Minibinder design against Piroplasmida holocytochrome c-type synthase

The target is holocytochrome c-type synthase from Piroplasmida, or possibly one domain of it, an enzyme that attaches heme to cytochrome c. The site centres on a helical stretch rich in aromatic and aliphatic residues, including F173, F176, F177, L180, L181, W183 and I184. Around these lie the charged D165, R167 and R179 and the loop residues H97, E99 and L170.

Target sequence: MNSERPHINPDNLEQNYENAPIDEHSAALDLTRETSSIPRPNEPTNWMYPSPQQFYNALKLKHKDPGDPKYMKAAVFAHNRVNELTWDSILSWERWHPECKLPKLQRFVGKFSQLSPKARLKSIYMGRPFDRHDWYIDRCGETVRYIIDYYDDPKANDVLKVKIDARPALDSFTSFFDRLLFWIR

The binder is an 88-residue minibinder with five helices.

Starting binder sequence: MSKEERVGKMFRKFLKGLSKEQRDKFIDYGEKTPNPTQEQFVEFLVEELNLSEEQLKKFKEFLKEFGEEYGMEDFAEKFIEDLDKALQ

Structure prediction before any mutation:
Amino acid sequence: MNSERPHINPDNLEQNYENAPIDEHSAALDLTRETSSIPRPNEPTNWMYPSPQQFYNALKLKHKDPGDPKYMKAAVFAHNRVNELTWDSILSWERWHPECKLPKLQRFVGKFSQLSPKARLKSIYMGRPFDRHDWYIDRCGETVRYIIDYYDDPKANDVLKVKIDARPALDSFTSFFDRLLFWIR
Amino acid sequence: MSKEERVGKMFRKFLKGLSKEQRDKFIDYGEKTPNPTQEQFVEFLVEELNLSEEQLKKFKEFLKEFGEEYGMEDFAEKFIEDLDKALQ
């Protein structure tokens, strides 16, 4: 719900968030937010994705290149679709735990800095992920950590070109056992 | 060979030594007992899966490699101890 951002001060970009917009390009961007399929703990509504304006603002404030603002809707679509696919992958593991009918996402944490274009091309050649997340799932009161590796996949569906590898972290016997079952099948 | 590849290779050696009947029982157990405790799983391996001595040795070797590669030596040692106790 809170969409406020500090003002952007060119000399101190990290502290002056204001409720959008932050520049003239941001002011022209769509404000519409989509609701995800991903449920929240202790809340009746699902997680909300950022609007194109919010997405642009977040990238600028983190000193990242948002690219041409006119493509921000497409960038948000790709971002949202990747997160939905990640959630679907986690749910495929969660099916082995039917005692919890509605697992929920507590939070996620990105583990990699944004790769340079040269480093990202090298990651494709080396077969390494370009990004990694931890996703923390509320399994009806139990917290389960998932490790998510994101790979560029030039042969994937034309729209996304991303392969997603999600798996439970080895934090418990249950997650160890899930891995054993995965290897047997 | 990476540490993850070594662990996977040892687990696959264990899997290759299982009969079709044993593999089917393992899958069925997983479907019917989704959150076993370590004690329950040890009981399954010893009493229901009916592993041979050679199959059990390979599983223990897998556990030792798993423990070493993931820094979980205490877990692996406890698991092997539980297996040995259950066989007595």
């Amino acid at each position: 719900m809170n969409s406020e951002r500090p003002h952007i001060n060119p000399d101190n970009l990290e502290q002056n968030y204001e409720n959008a917009p932050i520049d003239e390009h941001s002011a022209a961007l769509d404000l519409t937010r989509e609701t995800s399929s991903i449920p929240r703990p202790n809340e009746p509504t699902n997680w909300m994705y950022p609007s194109p304006q919010q997405f642009y603002n977040a990238l600028k404030l983190k000193h990242k290149d948002p690219g041409d603002p006119k493509y921000m809707k497409a960038a948000v679509f790709a971002h949202n679709r990747v997160n939905e696919l990640t959630w679907d992958s986690i749910l495929s593991w969660e099916r082995w735990h039917p005692e919890c009918k509605l697992p929920k996402l507590q939070r996620f944490v990105g583990k990699f800095s944004q790769l340079s274009p040269k480093a990202r091309l090298k990651s494709i050649y080396m077969g390494r992920p370009f990004d990694r997340h931890d996703w923390y799932i509320d399994r009806c009161g139990e917290t389960v950590r998932y490790i998510i590796d994101y790979y560029d996949d030039p042969k994937a569906n034309d729209v996304l070109k991303v392969k997603i590898d999600a798996r439970p972290a080895l934090d418990s016997f249950t997650s160890f056992f899930d891995r054993l079952l995965f290897w047997i099948r | 060979m990476s540490k993850e590849e070594r662990v996977g290779k040892m687990f696959r050696k264990f899997l290759k030594g299982l009969s079709k009947e044993q593999r089917d029982k393992f899958i069925d157990y997983g479907e019917k007992t989704p959150n076993p405790t370590q004690e329950q799983f040890v009981e399954f391996l010893v009493e229901e899966l009916n592993l041979s001595e050679e199959q059990l040795k390979k599983f223990k070797e897998f556990l030792k490699e798993f423990g070493e590669e993931y820094g979980m030596e205490d877990f692996a040692e406890k698991f092997i101890e539980d297996l040995d106790k259950a066989l007595q």

All structures and binding effects described here are computed, and none is measured. Each mutant is built on, and compared with, the best design so far, called the reference. Changes always refer to binder residues.

Mutant 1. For binding to the target, E31K is predicted to be detrimental. E31 sits in binder helix 2 and has no lasting contact with the target. Lysine reverses its charge, and the mutant cannot be placed reliably on the site. The loss of a direct contact does not explain this result, and the starting design remains the reference.

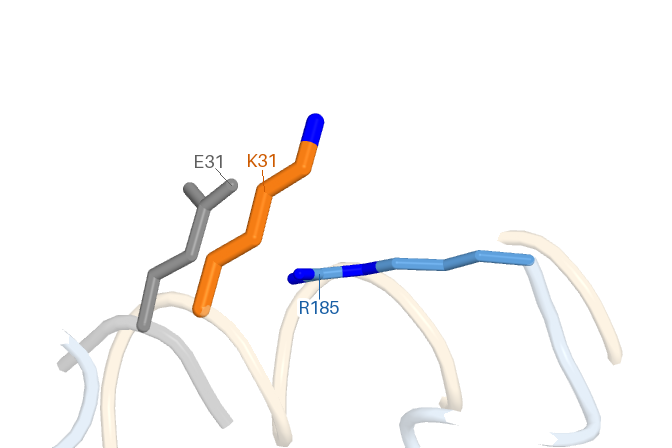
E31K near target R185, with the old side chain in gray, the new one in orange and the target in blue. The close-ups each come from a single predicted structure, whose polar contacts are dashed; the discussion ignores those that don't recur across predictions.

Mutant 2. Predicted effect of F62I on target engagement: reduced relative to the reference. F62, in helix 4, lies against target F176, L180 and W183, and with isoleucine the binding mode becomes uncertain. Isoleucine is still hydrophobic, but it is shorter and branched, so it probably cannot span the three residues as a flat ring does.

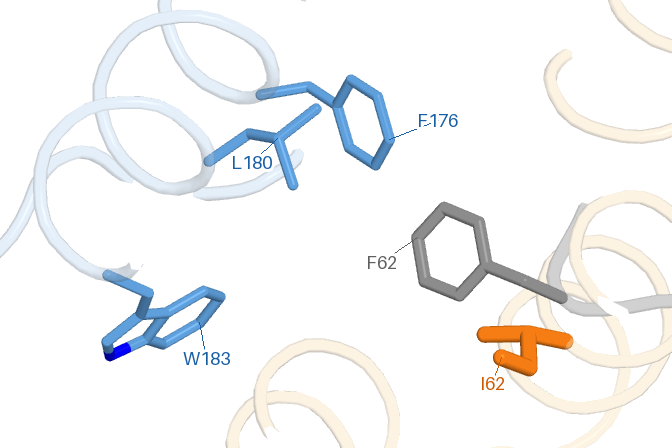
F62I with target F176, L180 and W183.

Mutant 3. The F75M variant is predicted to be an impaired binder. F75, in helix 5, meets two target rings, F173 and F176. With methionine there, no dependable complex emerges. A flexible chain may be a poor substitute for a rigid ring in this aromatic cluster.

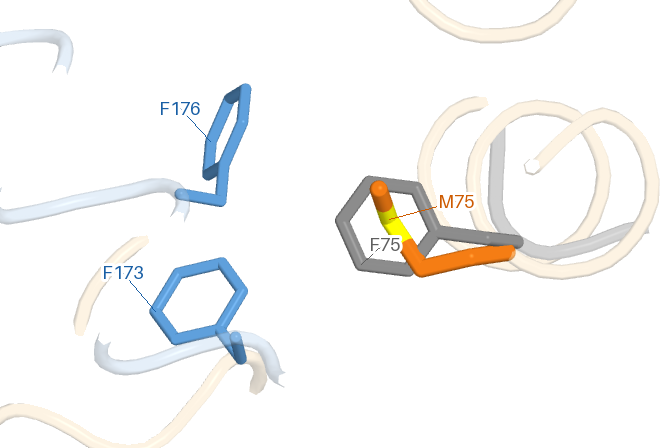
F75M with target F173 and F176.

Mutant 4. Here is the call for F75L: predicted binding is down. Leucine offers target F173 and F176 a compact, branched side chain, and the binder's position is again unresolved. Two nonpolar replacements have now fallen short, which suggests that the size or aromatic face of F75 matters.

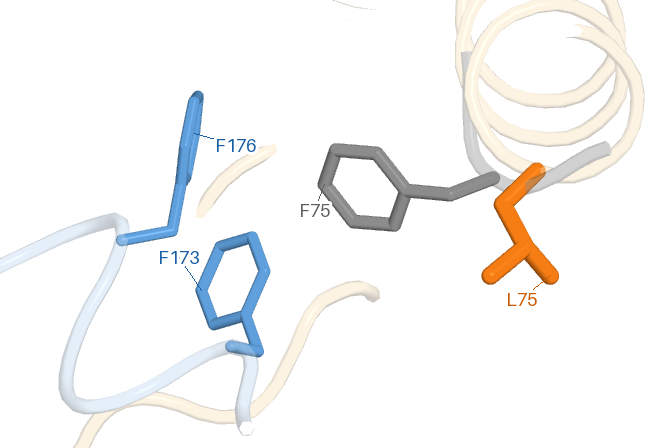
F75L laid onto the earlier design's pose, with target F173 and F176.

Mutant 5. For binding to the target, E65V is predicted to be beneficial. Neither glutamate nor valine at this helix 4 position keeps in contact with the target, so the contacts do not account for the gain. The change removes a negative charge next to binder F66, which touches target L170 and F176, and an indirect effect on that part of the helix is possible. E65V is carried forward as the new reference.

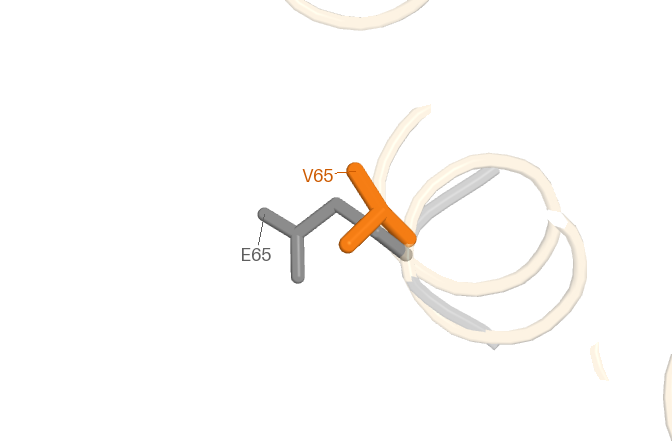
E65V, with the old binder laid onto the new pose and no target residue close enough to draw.

Mutant 6. Predicted effect of F11M on target engagement: reduced relative to the reference. F11, in helix 1, covers target L180, W183 and I184. Methionine keeps the first two but loses I184, while binder F26 picks up a contact with L180. The slimmer side chain seems to fill this hydrophobic patch less well, and the added F26 contact does not make up for it.

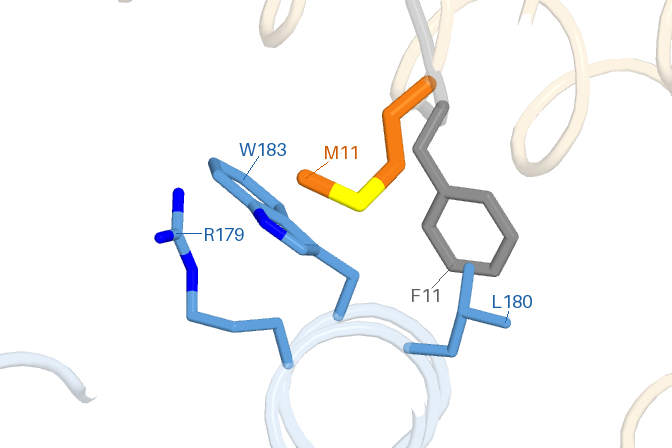
F11M, with the old binder laid onto the new pose, beside target R179, L180 and W183.

Mutant 7. The T33M/L63Q variant is predicted to be an impaired binder. Loop position 33 only grazes target F177, whether it is threonine or methionine. In helix 4, Q63 rests against target F176 more fully than L63 does, and binder F66 gains a contact with W183. However, binder N35 loses its hydrogen bond to target E99, and binder F79 comes away from F176. Those losses, or a polar amide beside an aromatic ring, may outweigh the gains, but the effects of the two changes cannot be separated.

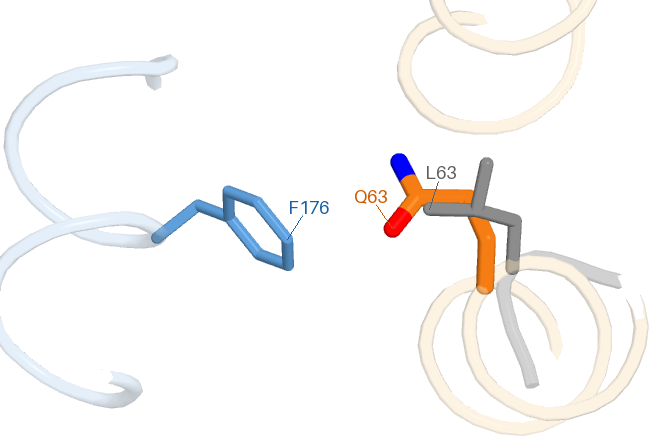
L63Q with target F176.

Mutant 8. Here is the call for F75L, now on the E65V background: predicted binding is sharply down. The reference has F75 against target F173 and F176, while the leucine mutant again has no reliable placement. E65V does not make the ring dispensable.

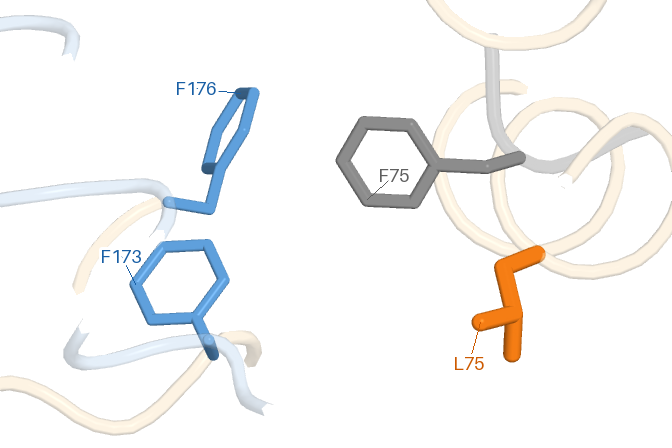
F75L with target F173 and F176.

Mutant 9. For binding to the target, E4K is predicted to be strongly detrimental. E4, near the start of helix 1, lightly brushes target R167, R179 and W183. With lysine, the complex is no longer modelled with confidence. A positive charge facing two arginines would be repelled, which is the likely reason that so light a contact matters so much.

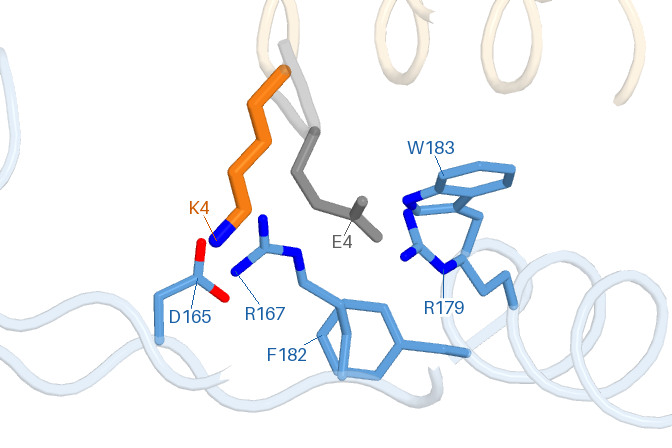
E4K laid onto the earlier design's pose, with target D165, R167, R179, F182 and W183.

Mutant 10. Predicted effect of F26H on target engagement: greatly reduced relative to the reference. F26, in helix 2, leans on target I184, close to F177, L180 and L181. The histidine mutant has no well-defined binding mode. Histidine keeps a ring, but a smaller and more polar one, which probably suits these greasy surroundings poorly.

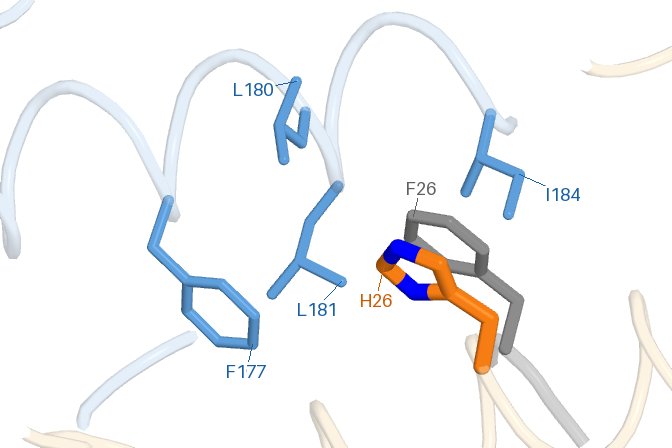
F26H with target F177, L180, L181 and I184.

Mutant 11. The F26T variant is predicted to be a severely impaired binder. Threonine replaces the ring that meets target I184 with a short side chain bearing a hydroxyl, and the placement is again uncertain. Together with F26H, this suggests that position 26 needs nonpolar bulk.

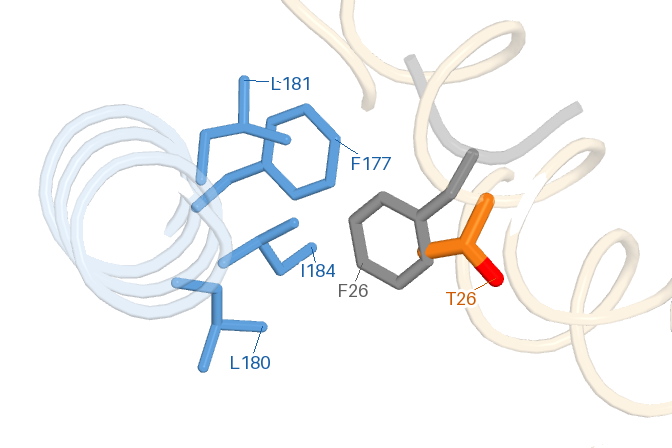
F26T with target F177, L180, L181 and I184.

Mutant 12. Here is the call for E4D/D84E: predicted binding is up. Where E4 makes only glancing contacts, the shorter D4 forms salt bridges with target R167 and R179, although it also comes close to the like-charged D165. Binder R12 gains a hydrogen bond to the backbone of target W183. Position 84, in helix 5, has no regular target contact with either acid. The salt bridges are a plausible source of the gain and fit the E4K result, but neither change is tested alone. Both join E65V in the reference.

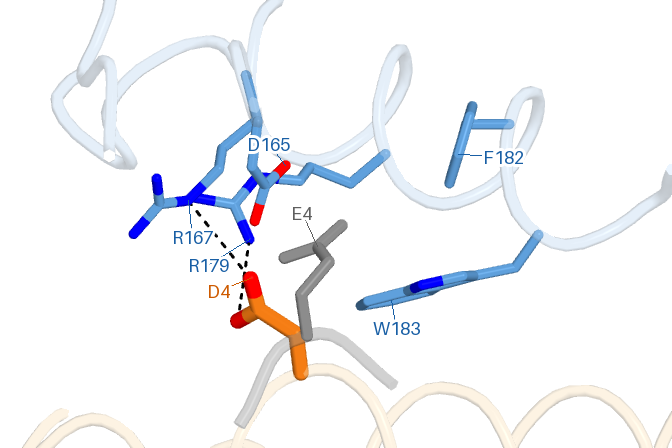
E4D with target D165, R167, R179, F182 and W183.

Mutant 13. For binding to the target, E31K on this updated reference is predicted to be strongly detrimental. Like glutamate, K31 makes no lasting target contact, but this time the complex is clear enough to show effects elsewhere. Nearby binder N35 loses its hydrogen bonds to both target H97 and E99, while binder L63 and F66 gain contacts with F176 and W183, respectively. The charge reversal may shift the loop after helix 2 away from its partners. As in mutant 7, these extra helix 4 contacts come with weaker N35 bonding and a poorer prediction.

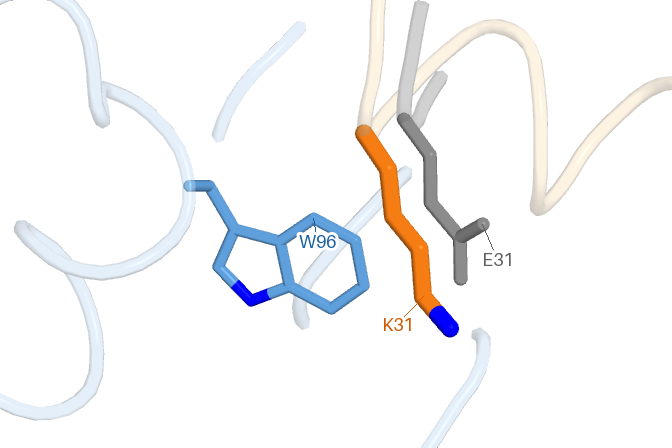
E31K near target W96.

Mutant 14. Predicted effect of F62L on target engagement: greatly reduced relative to the reference. Leucine replaces the ring that bridges target F176, L180 and W183, and no trustworthy pose results. Since isoleucine also falls short, the problem is probably the missing ring and its reach, wherever the replacement branches.

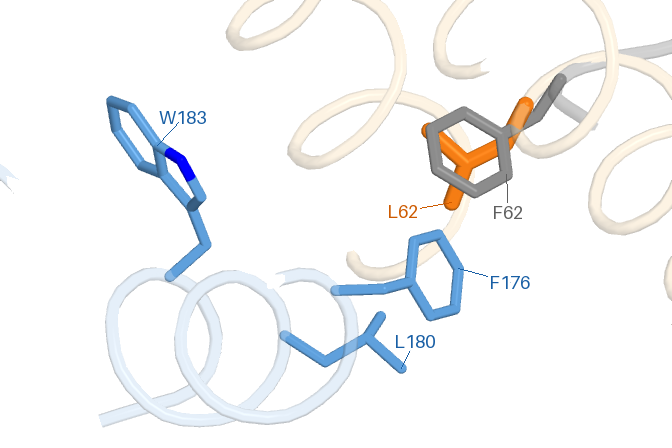
F62L with target F176, L180 and W183.

Mutant 15. The F11Y variant is predicted to be a severely impaired binder. In the current reference, F11 sits against target L180 and W183. Tyrosine adds only a hydroxyl, yet the binder can no longer be placed with confidence. The hydroxyl may crowd the patch or be buried without a partner. Taken with F11M, this points to a space that suits phenylalanine in both shape and polarity.

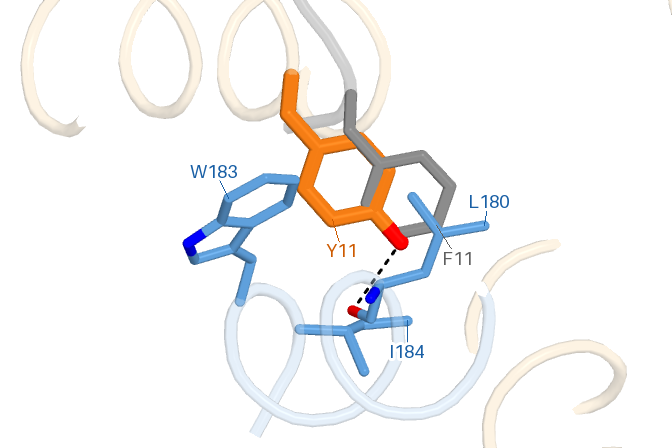
F11Y with target L180, W183 and I184.

Mutant 16. Here is the call for L15V: predicted binding is up. Position 15, in helix 1, touches target I184 with either side chain. The gains are among its neighbours: binder R12 now lies against target W183, and binder F26 adds contacts with F177 and L180. The smaller valine may let helices 1 and 2 settle closer to the target helix while keeping a nonpolar contact of its own. L15V is carried forward into the reference.

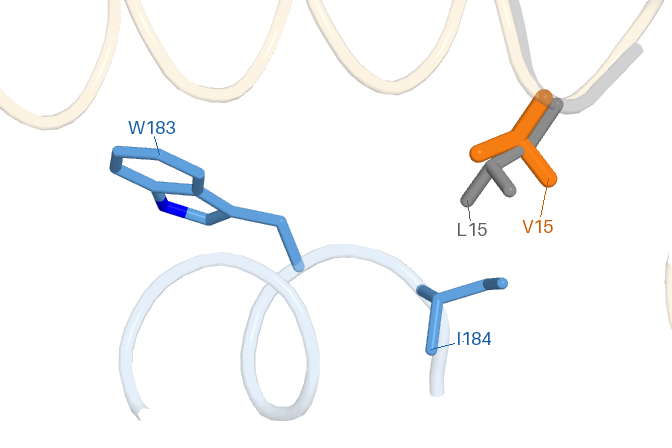
L15V with target W183 and I184.

Mutant 17. For binding to the target, G17K is predicted to be neutral. Position 17, in helix 1, makes no consistent target contact as glycine or lysine. It appears to have room for a long, charged side chain, with nothing to gain from one. The reference keeps G17.

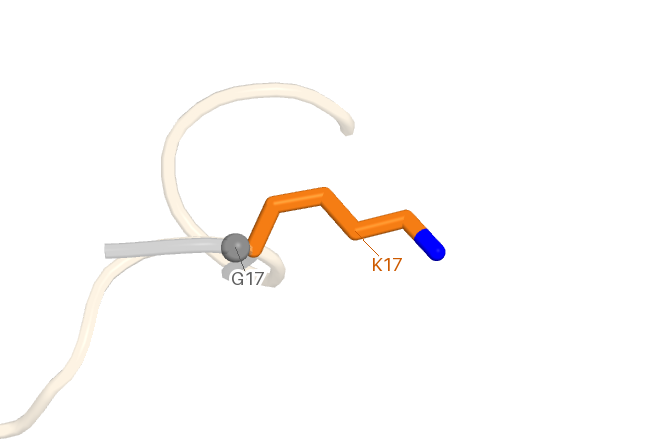
G17K, with no target residue close enough to draw.

The best design overall is mutant 16, which carries E4D/L15V/E65V/D84E. It is predicted to bind far better than the starting design, and its interface is modelled with confidence.

Final binder sequence: MSKDERVGKMFRKFVKGLSKEQRDKFIDYGEKTPNPTQEQFVEFLVEELNLSEEQLKKFKEFLKVFGEEYGMEDFAEKFIEDLEKALQ

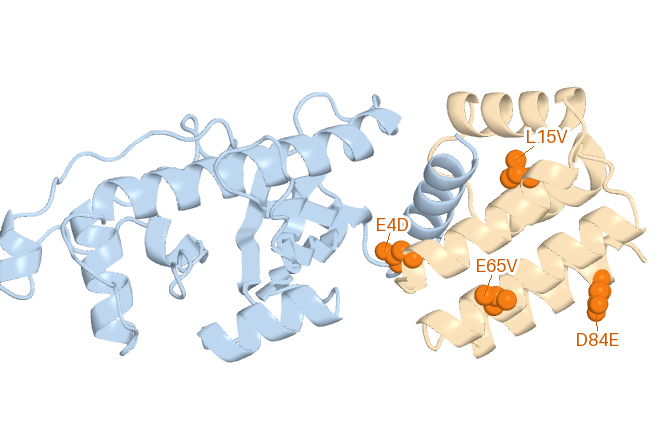
The whole final complex, with the target in pale blue, the binder in pale orange and the side chains that differ from the start as orange spheres.

The predictions favor a binder that covers the target's hydrophobic helix with phenylalanines. Binder F11 meets L180, W183 and I184; F26 meets F177, L180, L181 and I184; F62 meets F176, L180 and W183; and F75 meets F173 and F176. Every replacement tried at these four positions lowers predicted binding. Binder F41, F66 and F79 extend this surface but are untested. At position 15, beside target I184, valine is preferred to leucine.

At the edges, the predictions favor an acid at binder position 4 facing target R167 and R179, with aspartate in the best design, and an N35 that keeps its hydrogen bonds to target H97 and E99. Valine is favored over glutamate at position 65, for reasons the contacts do not reveal. The changes to avoid are lysine at positions 4 and 31, aliphatic substitutes for the rings at 11, 62 and 75, and polar groups at 11 and 26.